The surface covered by this nanobody lies on a bacterial DUF1844 domain-containing protein. It comprises a proline-rich loop, a largely hydrophobic helical face, the loop that follows it, and part of another helix bearing charged side chains. All structures and outcomes here are computed, and none rests on a binding measurement.

Target: MPGGEPNPGEPPPPTFSSLILSLSTQALFTLGEIAESPDAEPQIDLLAGKQLIDLLGVLQEKTSGNLDAGESELMERILYDLRLRFVEIARRSTARPPEN

Starting nanobody: QVQLVESGGGLVQPGGSLRLSCAASRSGIIIDTMGWYRQAPGKERESVASHDVLGSTNYADSVKGRFTISRDNAKNTVYLQMNSLKPEDTAVYYCTTRLSPFIPPSWGQGTQVTVSS

This is the structural model for those sequences.
Amino acid sequence: MPGGEPNPGEPPPPTFSSLILSLSTQALFTLGEIAESPDAEPQIDLLAGKQLIDLLGVLQEKTSGNLDAGESELMERILYDLRLRFVEIARRSTARPPEN
Amino acid sequence: QVQLVESGGGLVQPGGSLRLSCAASRSGIIIDTMGWYRQAPGKERESVASHDVLGSTNYADSVKGRFTISRDNAKNTVYLQMNSLKPEDTAVYYCTTRLSPFIPPSWGQGTQVTVSS
């Protein structure tokens, strides 16, 4: 199959969107929503996942009033989706649902 | 890694149209970039079109004006509308996604598009 993504030379410059998407992806790995490979079993670390979500919340707070419309919408979507997923995962485990 | 399922390929005459679709296996996650690459026999794989989470699109020069990429973020599904198809468009078309800019992409298995009389 394909041998990986073609290398375009330089990576794109980082943006605020790239930062929060990277943190969001890390949270998804930590919550077991995605795996490193198709054969890997998902691992769930609720405490670490909550920490990553809370970190994104801190970023939202610290950047309030300083994001363009696209950045603000993306941040809201990321936090909403991660928080909703976290509550569902916590309900399936023996842990209580965390507060925001 | 997200699993990807392509569909919509096939055989079509020059001037015809096809619509490819590709669904990511996980709904409820935010994917940065979804797009399409193609590879003809004996040629290097090339980018065809891409669509990022903010709505920005990009197209190869060879397909501009003929192909349109769109995506449905709720379903994590990307589409490629291919109009005015030419024999040079014959290739295996691969769906690709990136969860974030620094994560290696996921690739679909490919769907064959053949443009022939």

Numbering is sequential along each chain, with no antibody scheme. Each step modifies the parent, the best design so far.

## Step 1: positions 53 and 100

V to I at position 53 in CDR2, with S to V at position 100 in CDR3, scores below the starting design. Both add hydrophobic bulk, but neither design docks convincingly, so contacts cannot explain the decline.

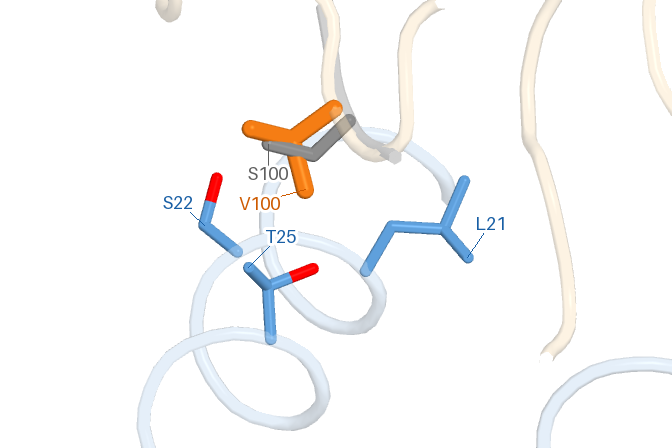
S to V at position 100 near target L21, S22 and T25, with the old side chain gray, the new one orange and target residues blue. Dashes in these pictures mark polar contacts in a single prediction; the text goes by what most predictions agree on, which may be fewer bonds.

## Step 2: position 105

P to V at position 105 leaves predicted binding about level. Removing proline should loosen CDR3, yet the placement stays uncertain and the parent is retained.

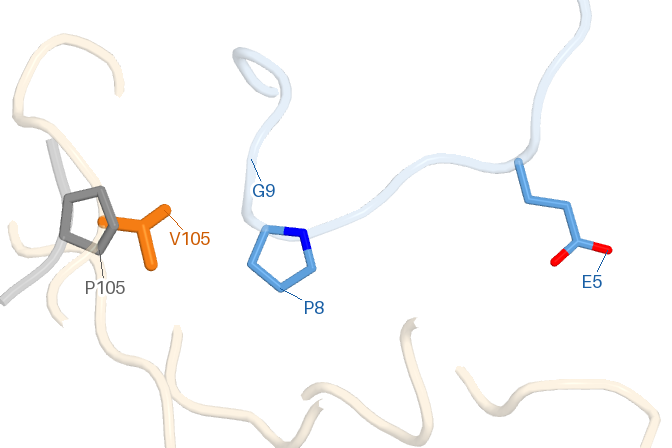
P to V at position 105, with target E5, P8 and G9.

## Step 3: positions 99, 100, 102 and 105

L to Y at position 99, S to N at 100, F to N at 102 and P to Y at 105 are together computed to be neutral. This more polar CDR3 still finds no reliable docking and is not adopted.

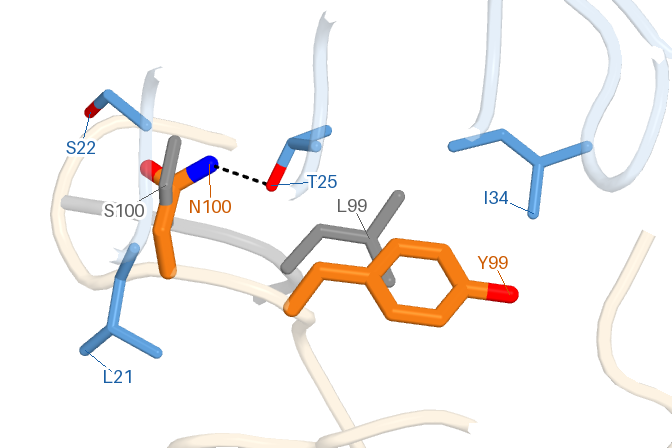
S to N at 100 and L to Y at 99, with target L21, S22, T25 and I34.

## Step 4: positions 30, 98, 99 and 103

I to S at position 30, R to T at 98, L to I at 99 and I to M at 103 are computed to be unfavorable. CDR1 loses a hydrophobic side chain and CDR3 a charge, but without a dependable pose the cause is unknown.

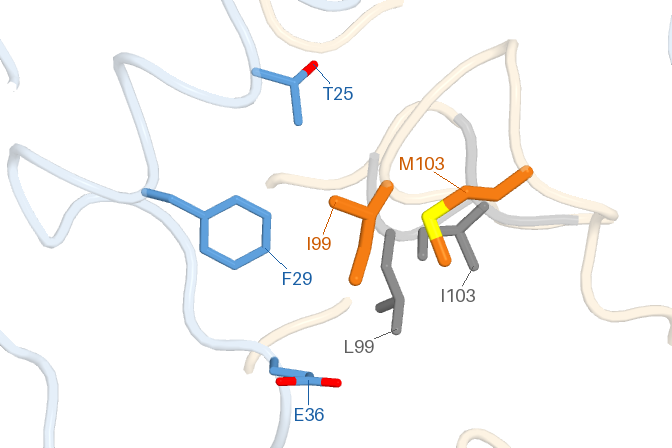
L to I at 99 and I to M at 103, with target T25, F29 and E36, the old binder overlaid on the new pose.

## Step 5: positions 28 and 101

G to W at position 28 and P to L at 101 are expected to enhance affinity, and both carry forward. A defined pose emerges. In CDR1, W28 lies against target E33 and R85, while in CDR3, L101 grazes target P14 and S22. An indole suits the long arginine side chain and may anchor the loop, although the substitutions are not tested separately.

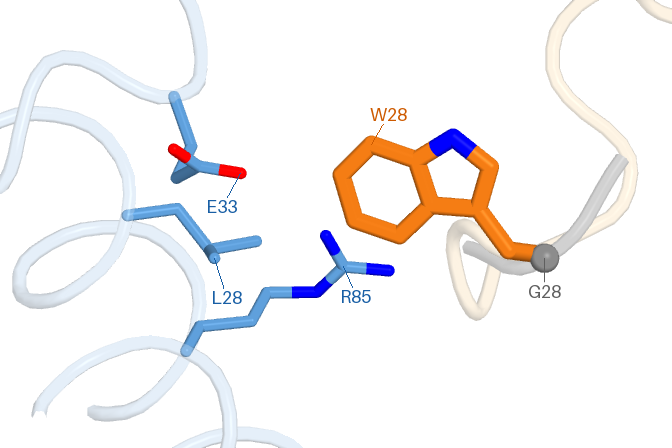
G to W at 28, with target L28, E33 and R85, the old binder overlaid on the new pose.

## Step 6: positions 28, 32, 53 and 103

With W to L at position 28, D to E at 32, V to I at 53 and I to S at 103, the design is much less likely to bind, by the model. The pose becomes unreliable. In the parent, binder D32 meets target L21, V53 meets target L21 and L74, and I103 meets target F29. Shrinking W28 and I103 plausibly removes needed packing. The parent stands.

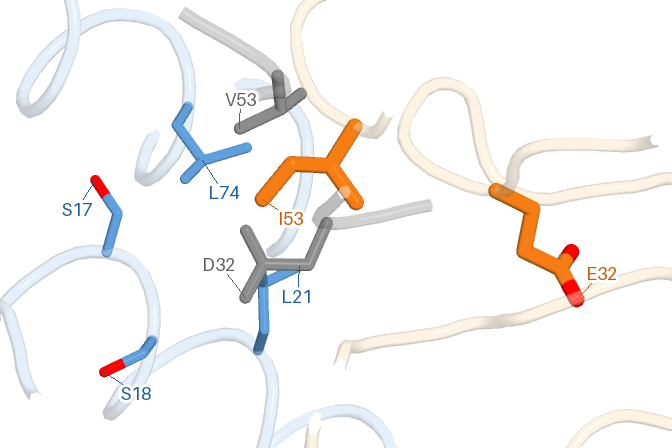
V to I at 53 and D to E at 32, with target S17, S18, L21 and L74.

## Step 7: position 52

D to Q at position 52 is computed to be favorable and yields the new parent. The CDR2 aspartate has no stable partner, whereas glutamine just reaches target T15. Binder R26 gains a salt bridge to target E33, while binder V53 leaves target L21 and binder F102 leaves target S22. Removing an unpaired charge near the interface may be the benefit.

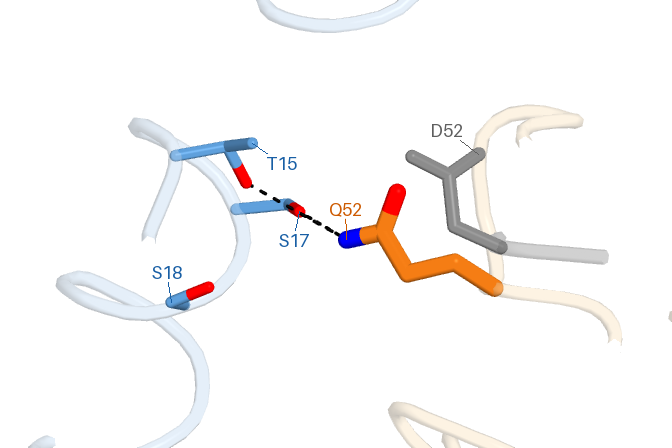
D to Q at 52, with target T15, S17 and S18.

## Step 8: positions 28, 32, 52 and 101

W to G at position 28, D to E at 32, Q to E at 52 and L to P at 101 score far below the parent. Binder W28 had covered target L28, E33 and R85, with a backbone hydrogen bond to R77; glycine only brushes D81. Binder E52 lacks a steady partner, binder L54 loses target S17 and E71, and binder R26 nears the like-charged target R85. Lost packing and poorly placed charges probably combine.

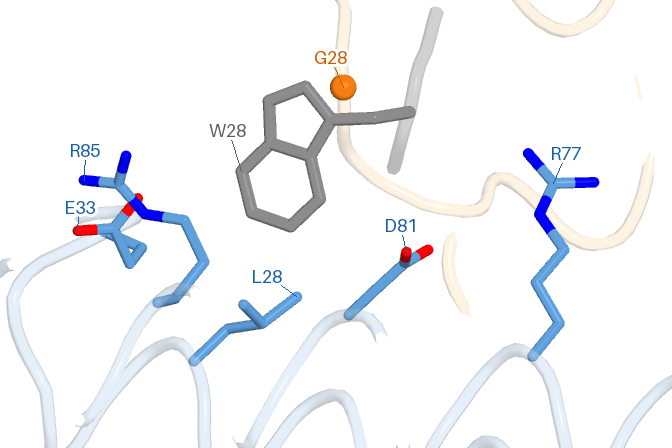
W to G at 28, with target L28, E33, R77, D81 and R85.

## Step 9: positions 53, 98, 100 and 103

V to L at position 53, R to Y at 98, S to T at 100 and I to K at 103 make little predicted difference, so the parent remains. Binder Y98 reaches target P11, and binder T100 exchanges target L21 for T25. Binder K103 keeps target F29 and forms a salt bridge to E36, but binder R26 and W28 lose target E33. Gains and losses appear to cancel.

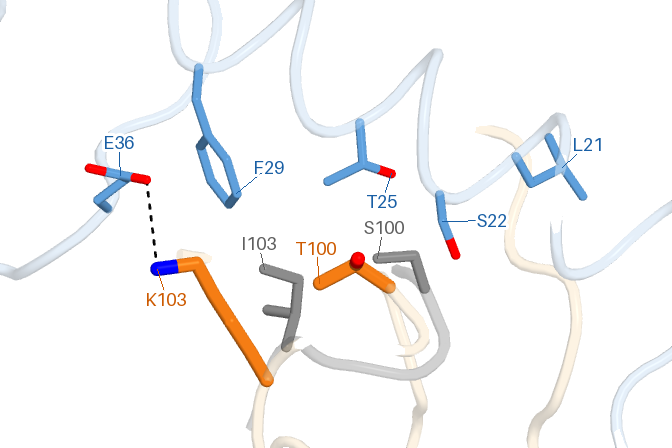
S to T at 100 and I to K at 103, with target L21, S22, T25, F29 and E36.

## Step 10: positions 28, 29, 32 and 101

W to L at position 28, I to L at 29, D to E at 32 and L to F at 101 are expected to reduce affinity. Binder L29 settles against target I34, binder E32 hydrogen-bonds to target S18, and binder F101 meets target P11, P14 and S18. However, leucine at 28 retains only a glancing contact with target R85, a loss that may outweigh these additions.

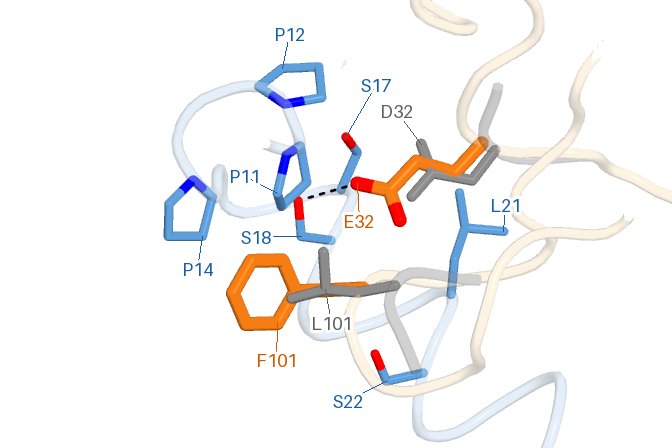
L to F at 101 and D to E at 32, with target P11, P12, P14, S17, S18, L21 and S22.

## Step 11: positions 100 and 101

S to I at position 100 with L to F at 101 is computed to be strongly unfavorable. The model no longer places the binder reliably. The small S100 had fitted against target L21 and S22. Since F101 is compatible with a pose in step 10, crowding by the branched isoleucine is a reasonable suspicion.

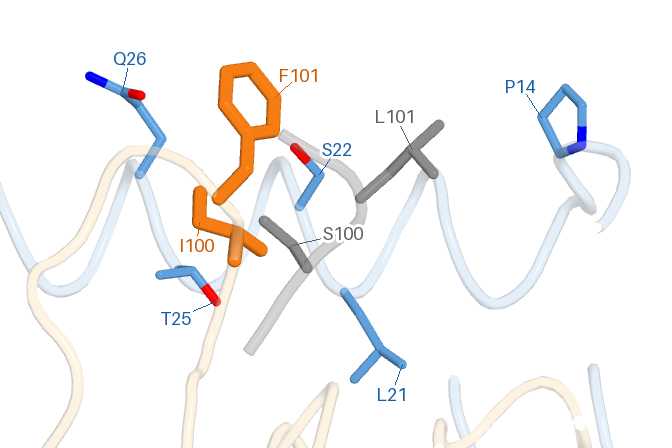
S to I at 100 and L to F at 101, with target P14, L21, S22, T25 and Q26.

## Step 12: positions 28, 30, 54 and 103

W to L at position 28, I to T at 30, L to G at 54 and I to S at 103 are expected to reduce affinity sharply. Position 28 disengages, and position 30 trades packing with target L21, L74 and R77 for faint contact with L21 and I78. Position 54 gives up target G70, E71 and L74, and position 103 gives up target F29. Smaller side chains seem to leave the helical surface poorly covered.

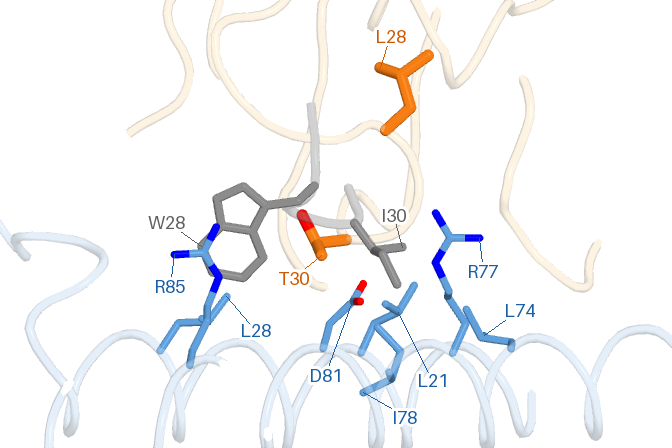
I to T at 30 and W to L at 28, with target L21, L28, L74, R77, I78, D81 and R85.

## Step 13: positions 28 and 30

W to L at position 28 and I to T at 30, on their own, also score far below the parent. Again leucine finds no lasting partner, and the polar threonine only skims target L21, I78 and D81. This CDR1 pair thus suffices for a large predicted loss, despite a new hydrogen bond from binder Q52 to target S18.

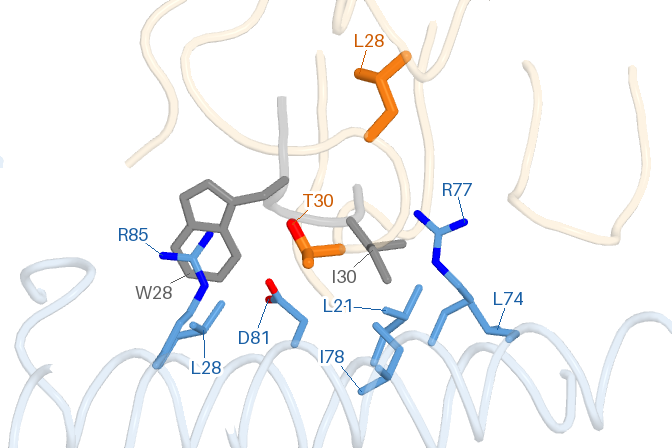
I to T at 30 and W to L at 28, with target L21, L28, L74, R77, I78, D81 and R85.

## Step 14: positions 27, 30, 54 and 103

S to E at position 27, I to R at 30, L to F at 54 and I to V at 103 make binding much less likely, by the model. No trustworthy pose survives. Arginine at 30 would put a positive charge among target L21, L74 and R77, a plausible mismatch, though the other substitutions may contribute.

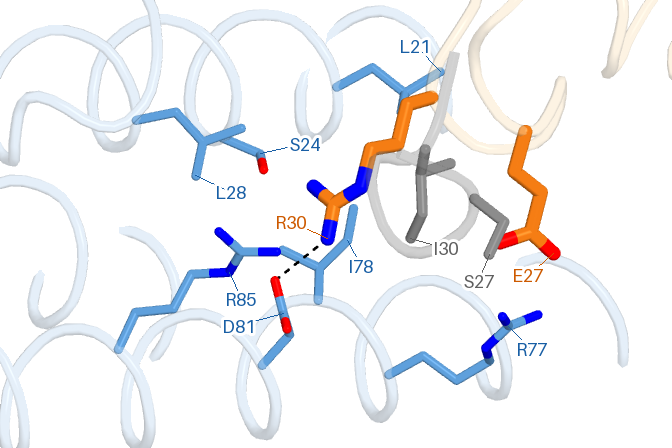
I to R at 30 and S to E at 27, with target L21, S24, L28, R77, I78, D81 and R85.

## Step 15: position 29

I to M at position 29 is computed to be unfavorable. Isoleucine lightly touches target L28 and I34; the more flexible methionine rests on I34 alone. Binder F102 regains target S22, while binder R26 loses its salt bridge. That bridge also disappears in the neutral step 9, so the contacts offer no clear explanation.

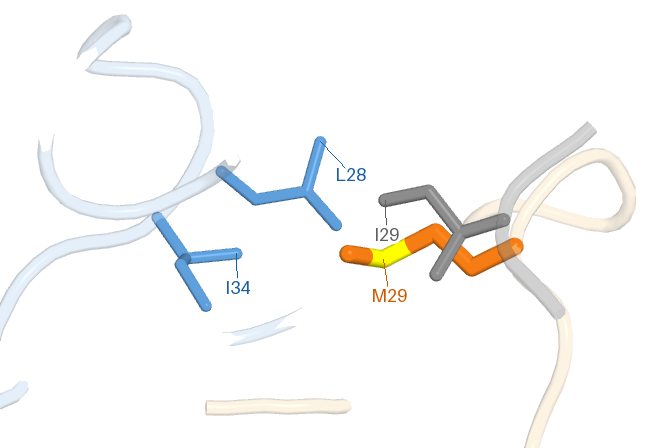
I to M at 29, with target L28 and I34.

## Step 16: positions 32, 54, 101 and 103

D to S at position 32, L to R at 54, L to V at 101 and I to K at 103 score far below the parent, and the docking becomes uncertain. K103 is accommodated in step 9, which shifts suspicion to the others. Arginine at 54 may fit poorly where leucine lay against target G70 and L74, even with E71 nearby.

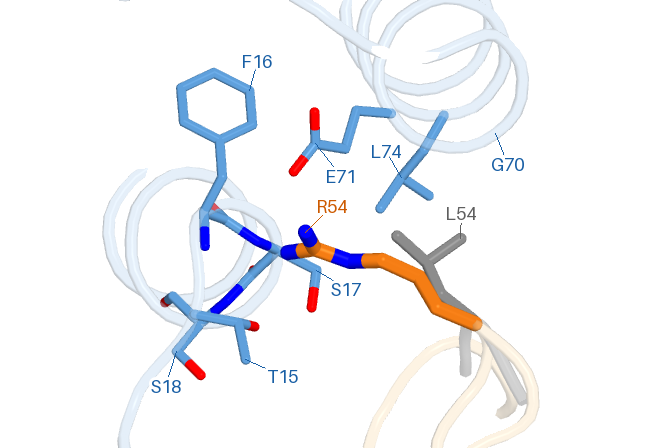
L to R at 54, with target T15, F16, S17, S18, G70, E71 and L74, the variant overlaid on the parent's pose.

## Step 17: positions 26, 29, 32 and 103

R to Y at position 26, I to L at 29, D to E at 32 and I to T at 103 are expected to enhance affinity, and all are kept. Binder Y26 gives up the salt bridge and only grazes target E33 and I34. Binder L29 nestles against target I34, the longer E32 hydrogen-bonds to target S18, and T103 retains target F29, now joined by binder L99. Binder Q52 gains a hydrogen bond to the target P13 backbone.

No single substitution can be credited. L29 and E32 make the same contacts in step 10, suggesting that the loss there comes from position 28 or 101.

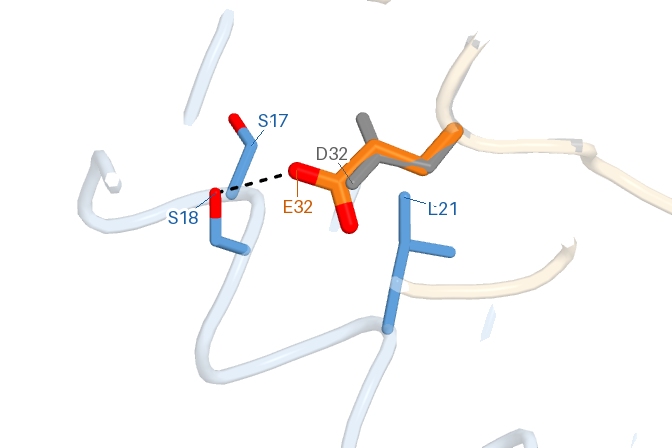
D to E at 32, with target S17, S18 and L21.

## The resulting design

The step 17 design is the best overall, combining its substitutions with those of steps 5 and 7. It scores far above the start, and its predicted interface is moderately confident.

Final nanobody: QVQLVESGGGLVQPGGSLRLSCAASYSWLIIETMGWYRQAPGKERESVASHQVLGSTNYADSVKGRFTISRDNAKNTVYLQMNSLKPEDTAVYYCTTRLSLFTPPSWGQGTQVTVSS

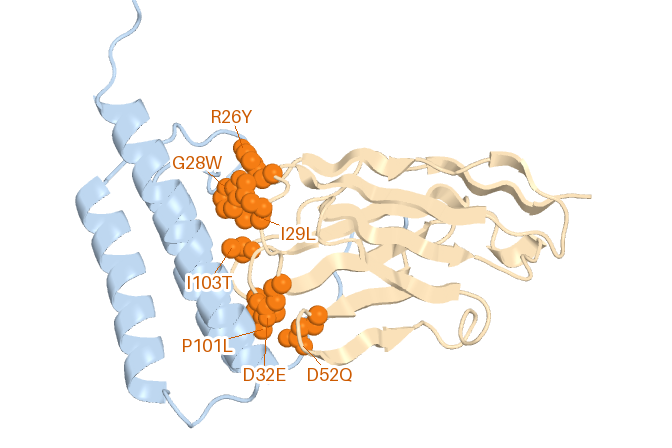
The final complex, with the target pale blue, the binder pale orange and side chains that differ from the start as orange spheres.

## What the target asks of a binder

The predictions favor hydrophobic coverage of the helices: a large aromatic at binder position 28 against target L28 and R85, isoleucine at 30 against target L21, L74, R77 and I78, and leucine at 54 against target G70 and L74. Leucines at binder positions 29 and 99 cover target I34, with L99 also meeting T25 and F29. Binder L101 lies against the proline-rich loop.

Favored polar partners are glutamate at binder position 32 for target S18 and neutral glutamine at 52 for the target P13 backbone. Framework residues Q1 and Y37 add hydrogen bonds to the target backbone at A35 and G9. Position 103 accepts isoleucine, threonine or lysine beside target F29, and the salt bridge to target E33 appears dispensable.

The predictions disfavor methionine at binder position 29 and an acid at 52. On evidence from combined substitutions, they also argue against shrinking 28, 30 or 54, placing arginine at 30 or 54, and putting a branched hydrophobic side chain at 100.